The starting design is an 81-residue minibinder that lays its third strand alongside the first strand of its target, bacterial ribosome hibernation promotion factor.

Target sequence: MDLVLNGRGARITDRIREVARQKLSRLERMEPRVTRLQVEIISERNPRLGGAHRVEAAFDTPRHTFRAHADAPDVEAALDVVVEKLERQIRDHREKRRAKLIAGASRVKSAGNHERAPE

Starting binder sequence: HSRTFEMEFSLSPDGNTAVISIAFFEDGEDIDQYEINGSPRSALAVLREILAEPGDRGFRGLRRRLNDAMDALEEAIRRAQ

Co-folded model of the target and the binder:
């Protein structure tokens, strides 16, 4: 798995790097076919705008790219939300694929599946 | 305005892993940072994106340093065939 970290208006500290790696290891265990993960950390430095932090991520596999973003008062919180969103998307994608395979195998019953994949 | 950058670049002995760190500064303040740990192809793609960004960045020596790293990455790719 390739890892790209990008910081805009924010320094990537050793703490952030460690937290990101730990959480990304969890995603890799869920989807071992991951080829690349890119994480962008964007910090608003203008105090008038609240000094918020945004994290955006792209999780590339051979067939799909999963994307998520989140805003939070600190980078670690935003990263937690992004990882949770990615985990849900990966699980949902797996369940849709598994449900299709099961439905195909059960086609013997005339109650055919007439739903297209929604996505 | 004082625009500086710091860049570290290494390839693993087997040529399969590139580690790159780039930090951009304006007047001593961090403005952008990149860290890449992965295949030479992935690293090359990121460096190409940095070079292709529109506008005048004003970072003296950046293009040469990026080109040198890209040349090394291209050679590593070629050797792996």
């Amino acid at each position: 798995m390739d890892l790209v970290l990008n910081g805009r208006g924010a320094r990537i500290t050793d703490r952030i790097r460690e937290v990101a790696r730990q959480k990304l290891s969890r995603l890799e265990r869920m989807e071992p076919r991951v080829t690349r993960l890119q994480v962008e950390i964007i910090s608003e430095r203008n105090p008038r705008l609240g000094g918020a932090h945004r994290v955006e991520a792209a999780f590339d596999t051979p067939r799909h790219t999963f994307r998520a973003h989140a805003d939070a008062p600190d980078v670690e919180a935003a990263l937690d939300v992004v990882v949770e969103k990615l985990e849900r998307q990966i699980r949902d994608h797996r369940e849709k694929r598994r449900a299709k395979l099961i439905a195909g195998a059960s086609r013997v019953k005339s109650a055919g599946n007439h739903e297209r994949a929604p996505e | 305005h004082s625009r500086t950058f710091e860049m570290e670049f290494s390839l693993s002995p087997d040529g399969n892993t590139a580690v790159i760190s780039i930090a951009f500064f304006e007047d001593g303040e961090d403005i952008d940072q990149y860290e890449i740990n992965g295949s030479p192809r992935s690293a090359l793609a990121v460096l190409r994106e940095i070079l292709a960004e529109p506008g005048d960045r004003g970072f003296r020596g950046l293009r040469r340093r990026l080109n040198d790293a890209m040349d090394a990455l291209e050679e590593a790719i070629r050797r792996a065939q």

Binder residues I31, Q33, E35 and N37 form backbone hydrogen bonds with target G9, G7, L5 and L3, respectively. From the binder's first helix, S42 and V46 rest against target D2 and V4.

Every structure and outcome here is computed, not measured. Each round is compared with the parent, the best design so far, and residues belong to the binder unless marked as the target's.

## Round 1

Is E35V with G38L, written E35->V and G38->L, a predicted improvement over the parent? No, it is a large step backward.

In the parent, E35 forms a salt bridge with target R17, and G38 grazes target D2. The variant has no reliable placement. Valine removes the charge and leucine may crowd the strand's end, so either could be responsible.

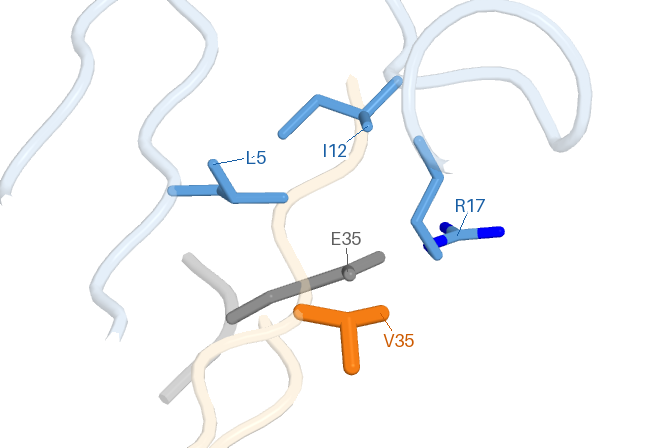
E35->V laid onto the parent's pose near target L5, I12 and R17, with the old side chain gray, the new one orange and target residues blue. Dashes in these pictures mark polar contacts in a single prediction; the text goes by what most predictions agree on, which may be fewer bonds.

## Round 2

If built, would a variant with D32->T and Y34->I beat the parent? Probably not; it is predicted to fall short.

On the pairing strand, D32 brushes target G7 and R8, while Y34 lies against target N6. The variant's position is uncertain. Losing either the acid or the aromatic ring could matter.

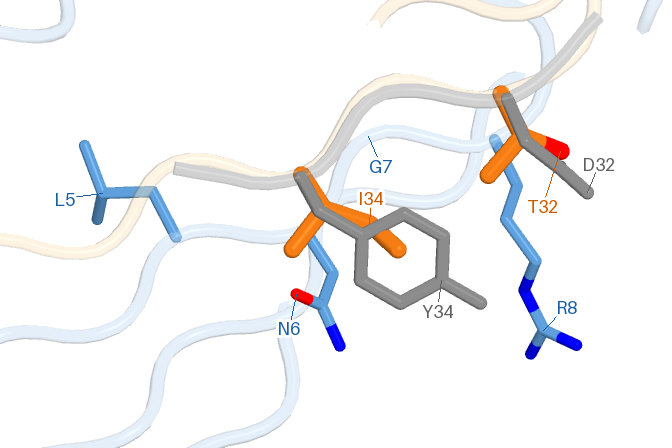
D32->T and Y34->I with target L5, N6, G7 and R8.

## Round 3

Is predicted binding up, down or flat after Q33->L and S39->R? Down.

Q33 touches target I12 and hydrogen-bonds to its backbone, while loop residue S39 hydrogen-bonds to target D2. Without a dependable model of the new complex, the contacts cannot say which mutation hurts.

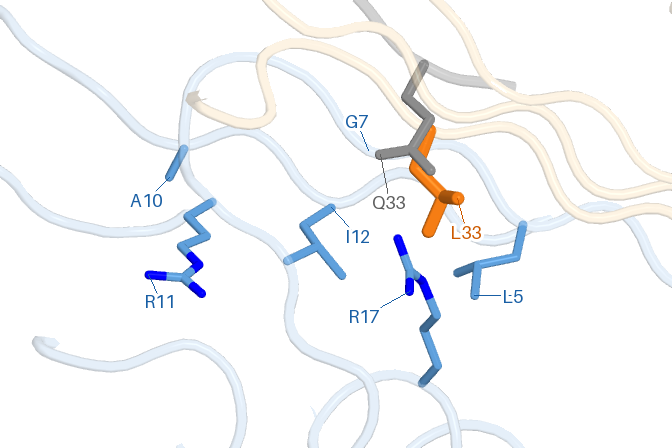
Q33->L with target G7, A10, R11 and I12.

## Round 4

Do E35->M and N37->W make a poorer predicted binder? No, a roughly equivalent one, so the parent stays.

M35 gives up the salt bridge to target R17 but lies against target L5, I12 and R17. W37 adds packing with target L3, L5 and R17, and both positions keep their backbone bonds. The extra packing may offset the lost charge pair.

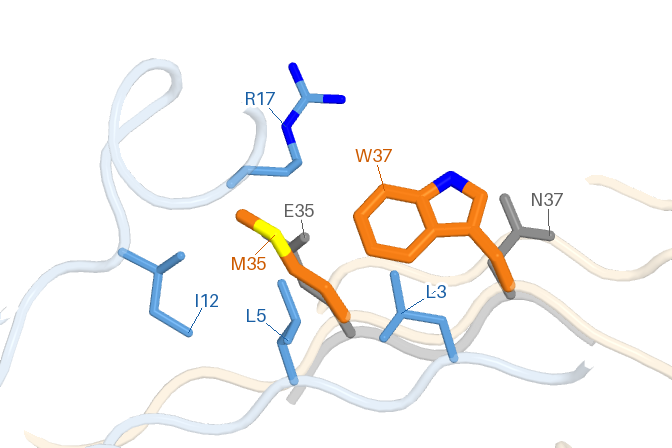
E35->M and N37->W with target L3, L5, I12 and R17.

## Round 5

Compared with the parent, do D30->F and G38->A improve predicted binding? Yes, it improves, and both are carried forward.

D30 has a salt bridge to target R11 and a backbone hydrogen bond to target R45. F30 instead covers the target loop at G9, A10 and R11, where a flat ring plausibly suits the exposed backbone. A38 makes fuller contact with target D2 than glycine does. D32 also settles against target R8, and E35 against target I12. Neither mutation can be credited alone.

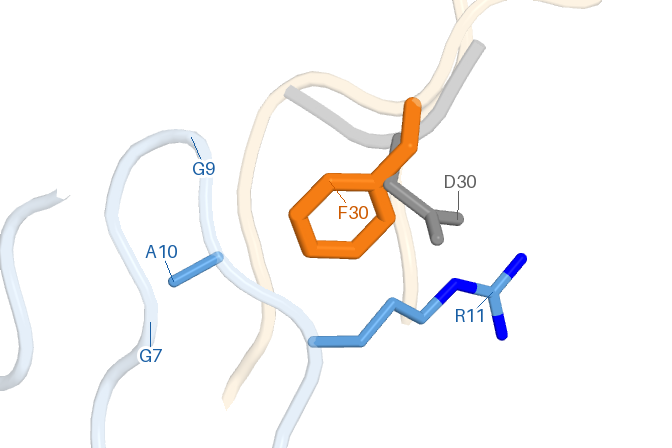
D30->F with target G7, G9, A10 and R11.

## Round 6

Is the variant with D32->A and A38->L a predicted improvement? No, it is far worse.

The mutations replace side chains touching target R8 and D2, and no convincing complex emerges. Both variants with L38 fare very poorly, suggesting limited room there, although each carries a second mutation.

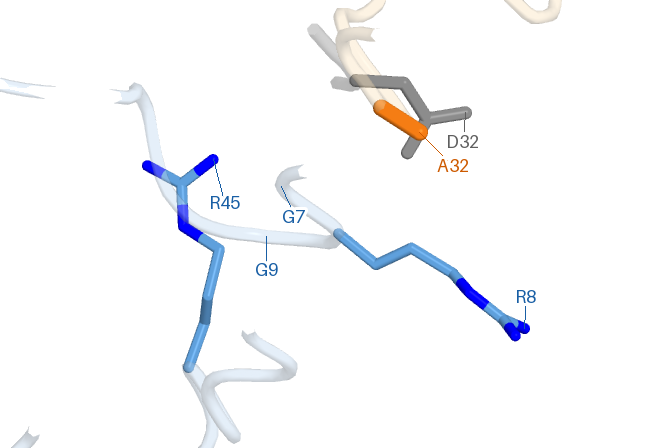
D32->A with target G7, R8, G9 and R45.

## Round 7

If built, would a variant with S39->R and E49->R beat the parent? Most likely, yes, by a wide predicted margin. It becomes the parent.

R39 keeps the backbone hydrogen bond to target D2 and adds a salt bridge with that acid. E49 has no steady partner, whereas R49 sits near the like charge of target R36. D32 also gains a salt bridge with target R8. Chemistry points to R39 as the helpful mutation, but this round does not isolate it.

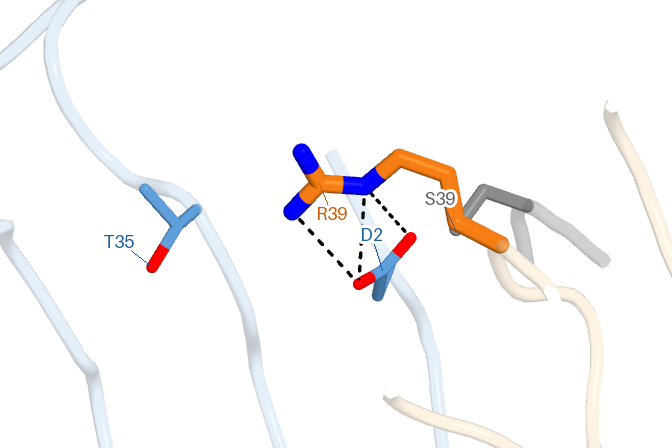
S39->R with target D2 and T35.

## Round 8

Is predicted binding up, down or flat after N37->D? Flat, and N37 stays.

D37 retains the backbone bond to target L3 and adds a salt bridge with target R21, while E35 gains contact with target L5. However, E53 loses its salt bridge with target R8, so the changes may cancel.

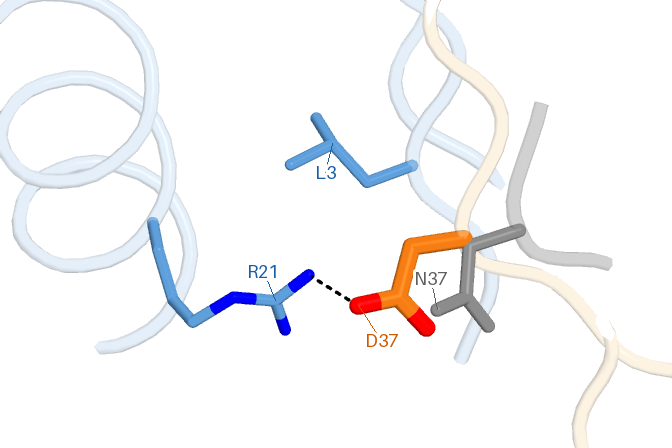
N37->D with target L3 and R21.

## Round 9

Do Q33->K and V46->D make a poorer predicted binder? Yes, a much poorer one.

In the parent, Q33 meets target I12 and V46 meets target V4. The variant cannot be placed reliably. Both mutations bring charge to nonpolar contacts, where shedding water is probably costly.

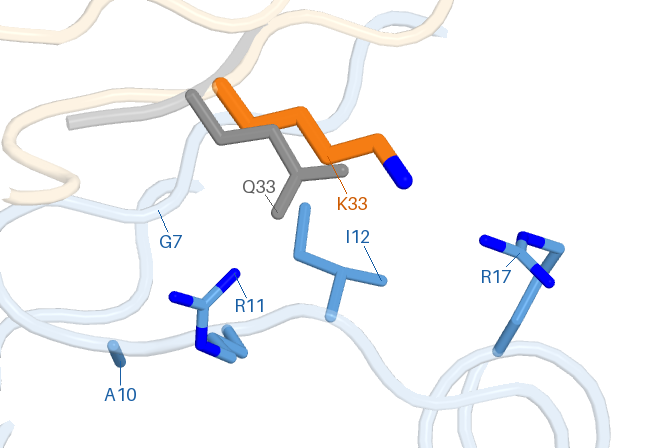
Q33->K with target R11, I12 and R17.

## Round 10

Compared with the parent, does Q33->Y improve predicted binding? No, it declines.

Y33 keeps the backbone pairing and touches target L5, N6, G7 and I12, but loses the hydrogen bond to target I12. F30 also loses contact with target G9, and E35 with target I12. The bulky ring seems to unsettle its neighbors.

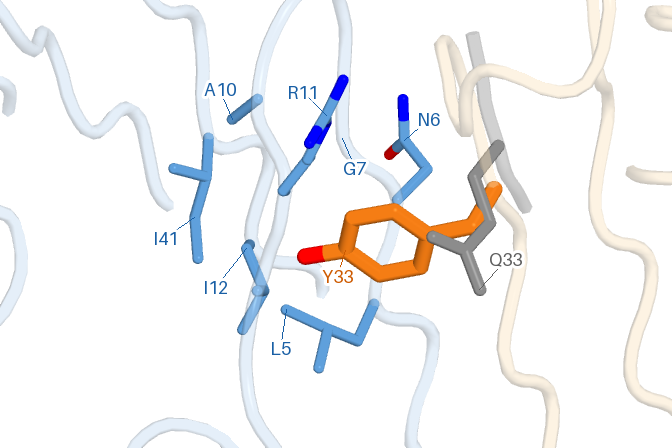
Q33->Y with target L5, N6, G7 and I12.

## Round 11

Is Q33->N a predicted improvement? No, it is on par, and the parent stays.

The shorter amide preserves glutamine's bonds to target G7 and I12. It adds hydrogen bonds with target N6 and G7 and contact with target R11, with no evident benefit.

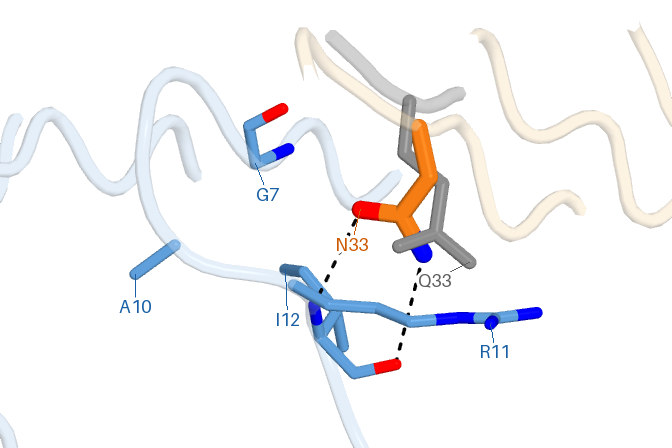
Q33->N with target G7, A10, R11 and I12.

## Round 12

If built, would the Q33->M variant beat the parent? Probably not; they are predicted to be even, and Q33 remains.

M33 loses the hydrogen bond to target I12, but fits against target R11 and I12 while its backbone bonds to target N6 and G7. The lost bond thus appears dispensable when a flexible side chain fills the space.

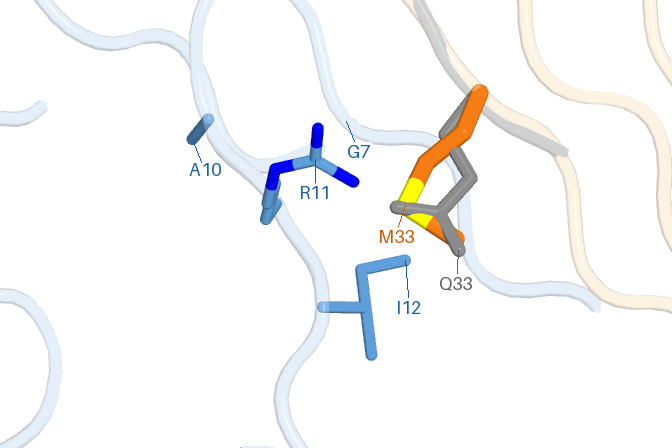
Q33->M with target G7, A10, R11 and I12.

## Round 13

Is predicted binding up, down or flat after P54->Y? Up, and Y54 is carried forward.

P54 has no steady target contact, and Y54 only grazes target R8, so the contacts explain little. Proline lacks the backbone NH used in helical hydrogen bonding, and replacing it may steady the first helix.

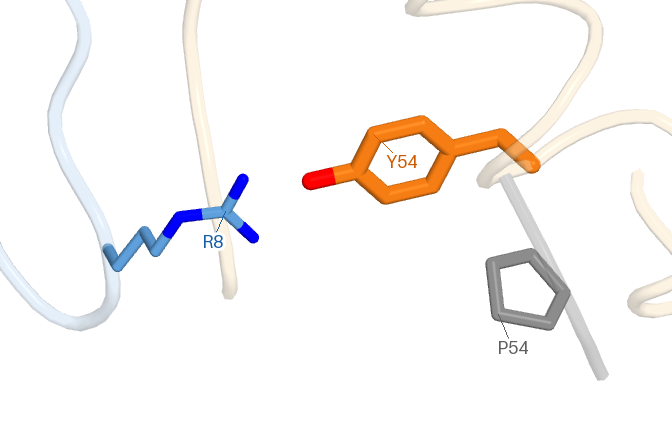
P54->Y near target R8, with the old binder laid onto the new pose.

## Round 14

Do D32->I and S42->V make a poorer predicted binder? Yes, far poorer.

D32 lies against target R8 and hydrogen-bonds to the backbone of target G9, whereas I32 merely skims target N6, G7 and R8. V42 still touches target D2 but lacks serine's hydrogen bond. Although Q33 gains a bond to target R11, Y34, E35 and I36 lose contacts with target R8, I12 and V4, respectively. One or both polar side chains may help seat the strand.

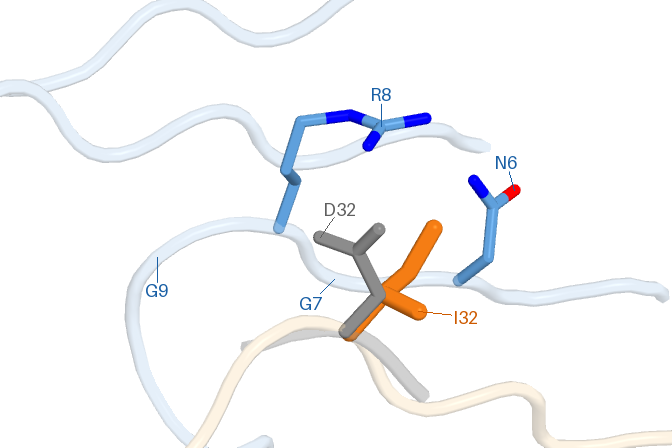
D32->I with target N6, G7, R8 and G9.

## Round 15

Compared with the parent, does R49->E improve predicted binding? No, it is on a par, so R49 stays.

Glutamate removes the like-charge pairing with target R36 but finds no steady partner. This indifference suggests that S39->R supplies most of the gain in round 7.

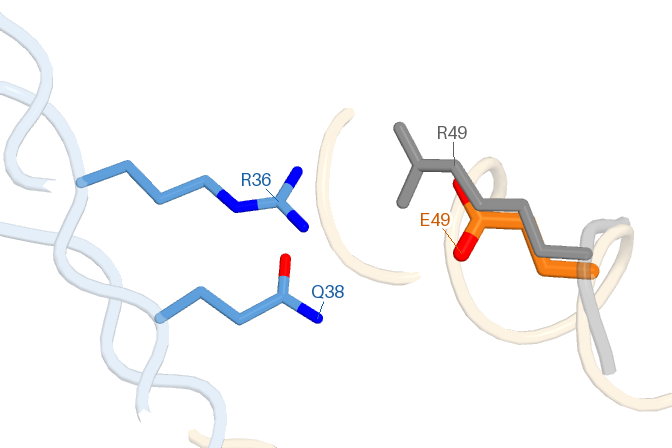
R49->E with target R36 and Q38.

## Round 16

Is E29->K a predicted improvement? No, it is about level and is not kept.

E29 forms a salt bridge with target R45 in the starting design, but has no lasting contact in this parent. Neither does K29, which probably explains why reversing the charge matters so little.

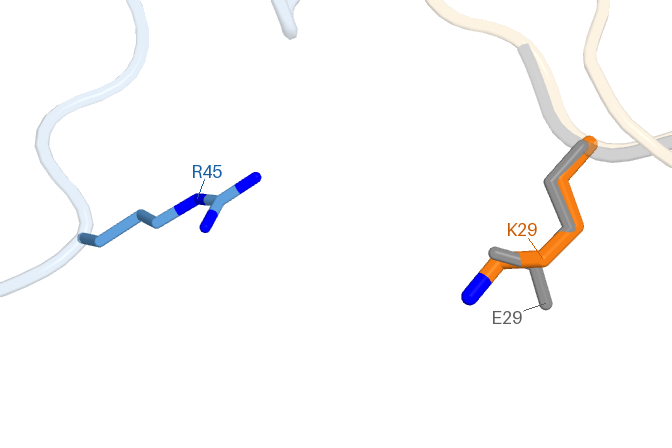
E29->K with target R45.

## Round 17

If built, would a variant with Q33->Y and R39->S beat the parent? Probably not; it is predicted to fall far short.

Y33 again trades its hydrogen bond to target I12 for packing along the target strand, and E35 loses contact with target I12. S39 keeps only the backbone bond to target D2, giving up arginine's salt bridge and packing there and its bond to the backbone of target T35. The drop exceeds that for Q33->Y alone, supporting a role for R39, though the parents differ.

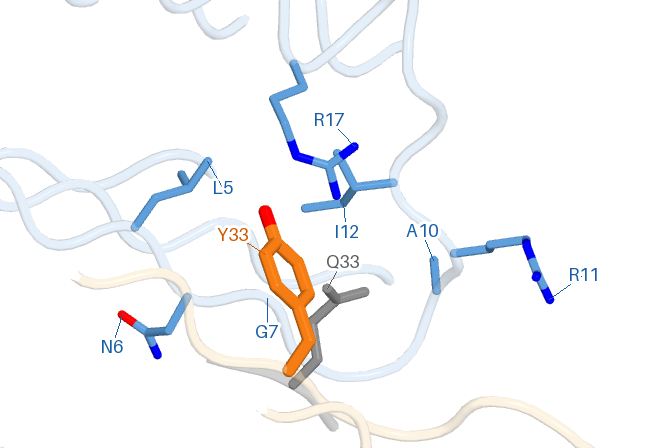
Q33->Y with target L5, N6, G7, R11 and I12.

## What this target wants

The best design carries D30->F, G38->A, S39->R, E49->R and P54->Y, and is predicted to bind far better than the start.

Its sequence: HSRTFEMEFSLSPDGNTAVISIAFFEDGEFIDQYEINARPRSALAVLRRILAEYGDRGFRGLRRRLNDAMDALEEAIRRAQ

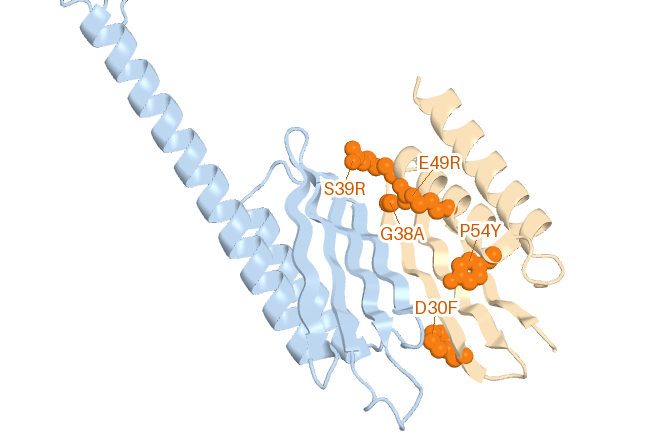
The whole final complex, with the target pale blue, the binder pale orange and side chains that differ from the start as orange spheres.

The predictions favor a strand paired to the target through binder positions 31, 33, 35 and 37, with nonpolar I36 and V46 against target V4. At its ends, they favor aromatic F30 over the target's G9 to R11 loop together with small A38, and positively charged R39 beside target D2. Position 33 accepts glutamine, asparagine or methionine. Polar D32 and S42 appear worth keeping, tyrosine is preferred to proline at 54, and charge at 29 or 49 matters little.

The predictions disfavor tyrosine at 33. On the weaker evidence of paired mutations, they also discourage leucine or lysine at 33, leucine at 38, an acid at 46 and removing the acid at 32.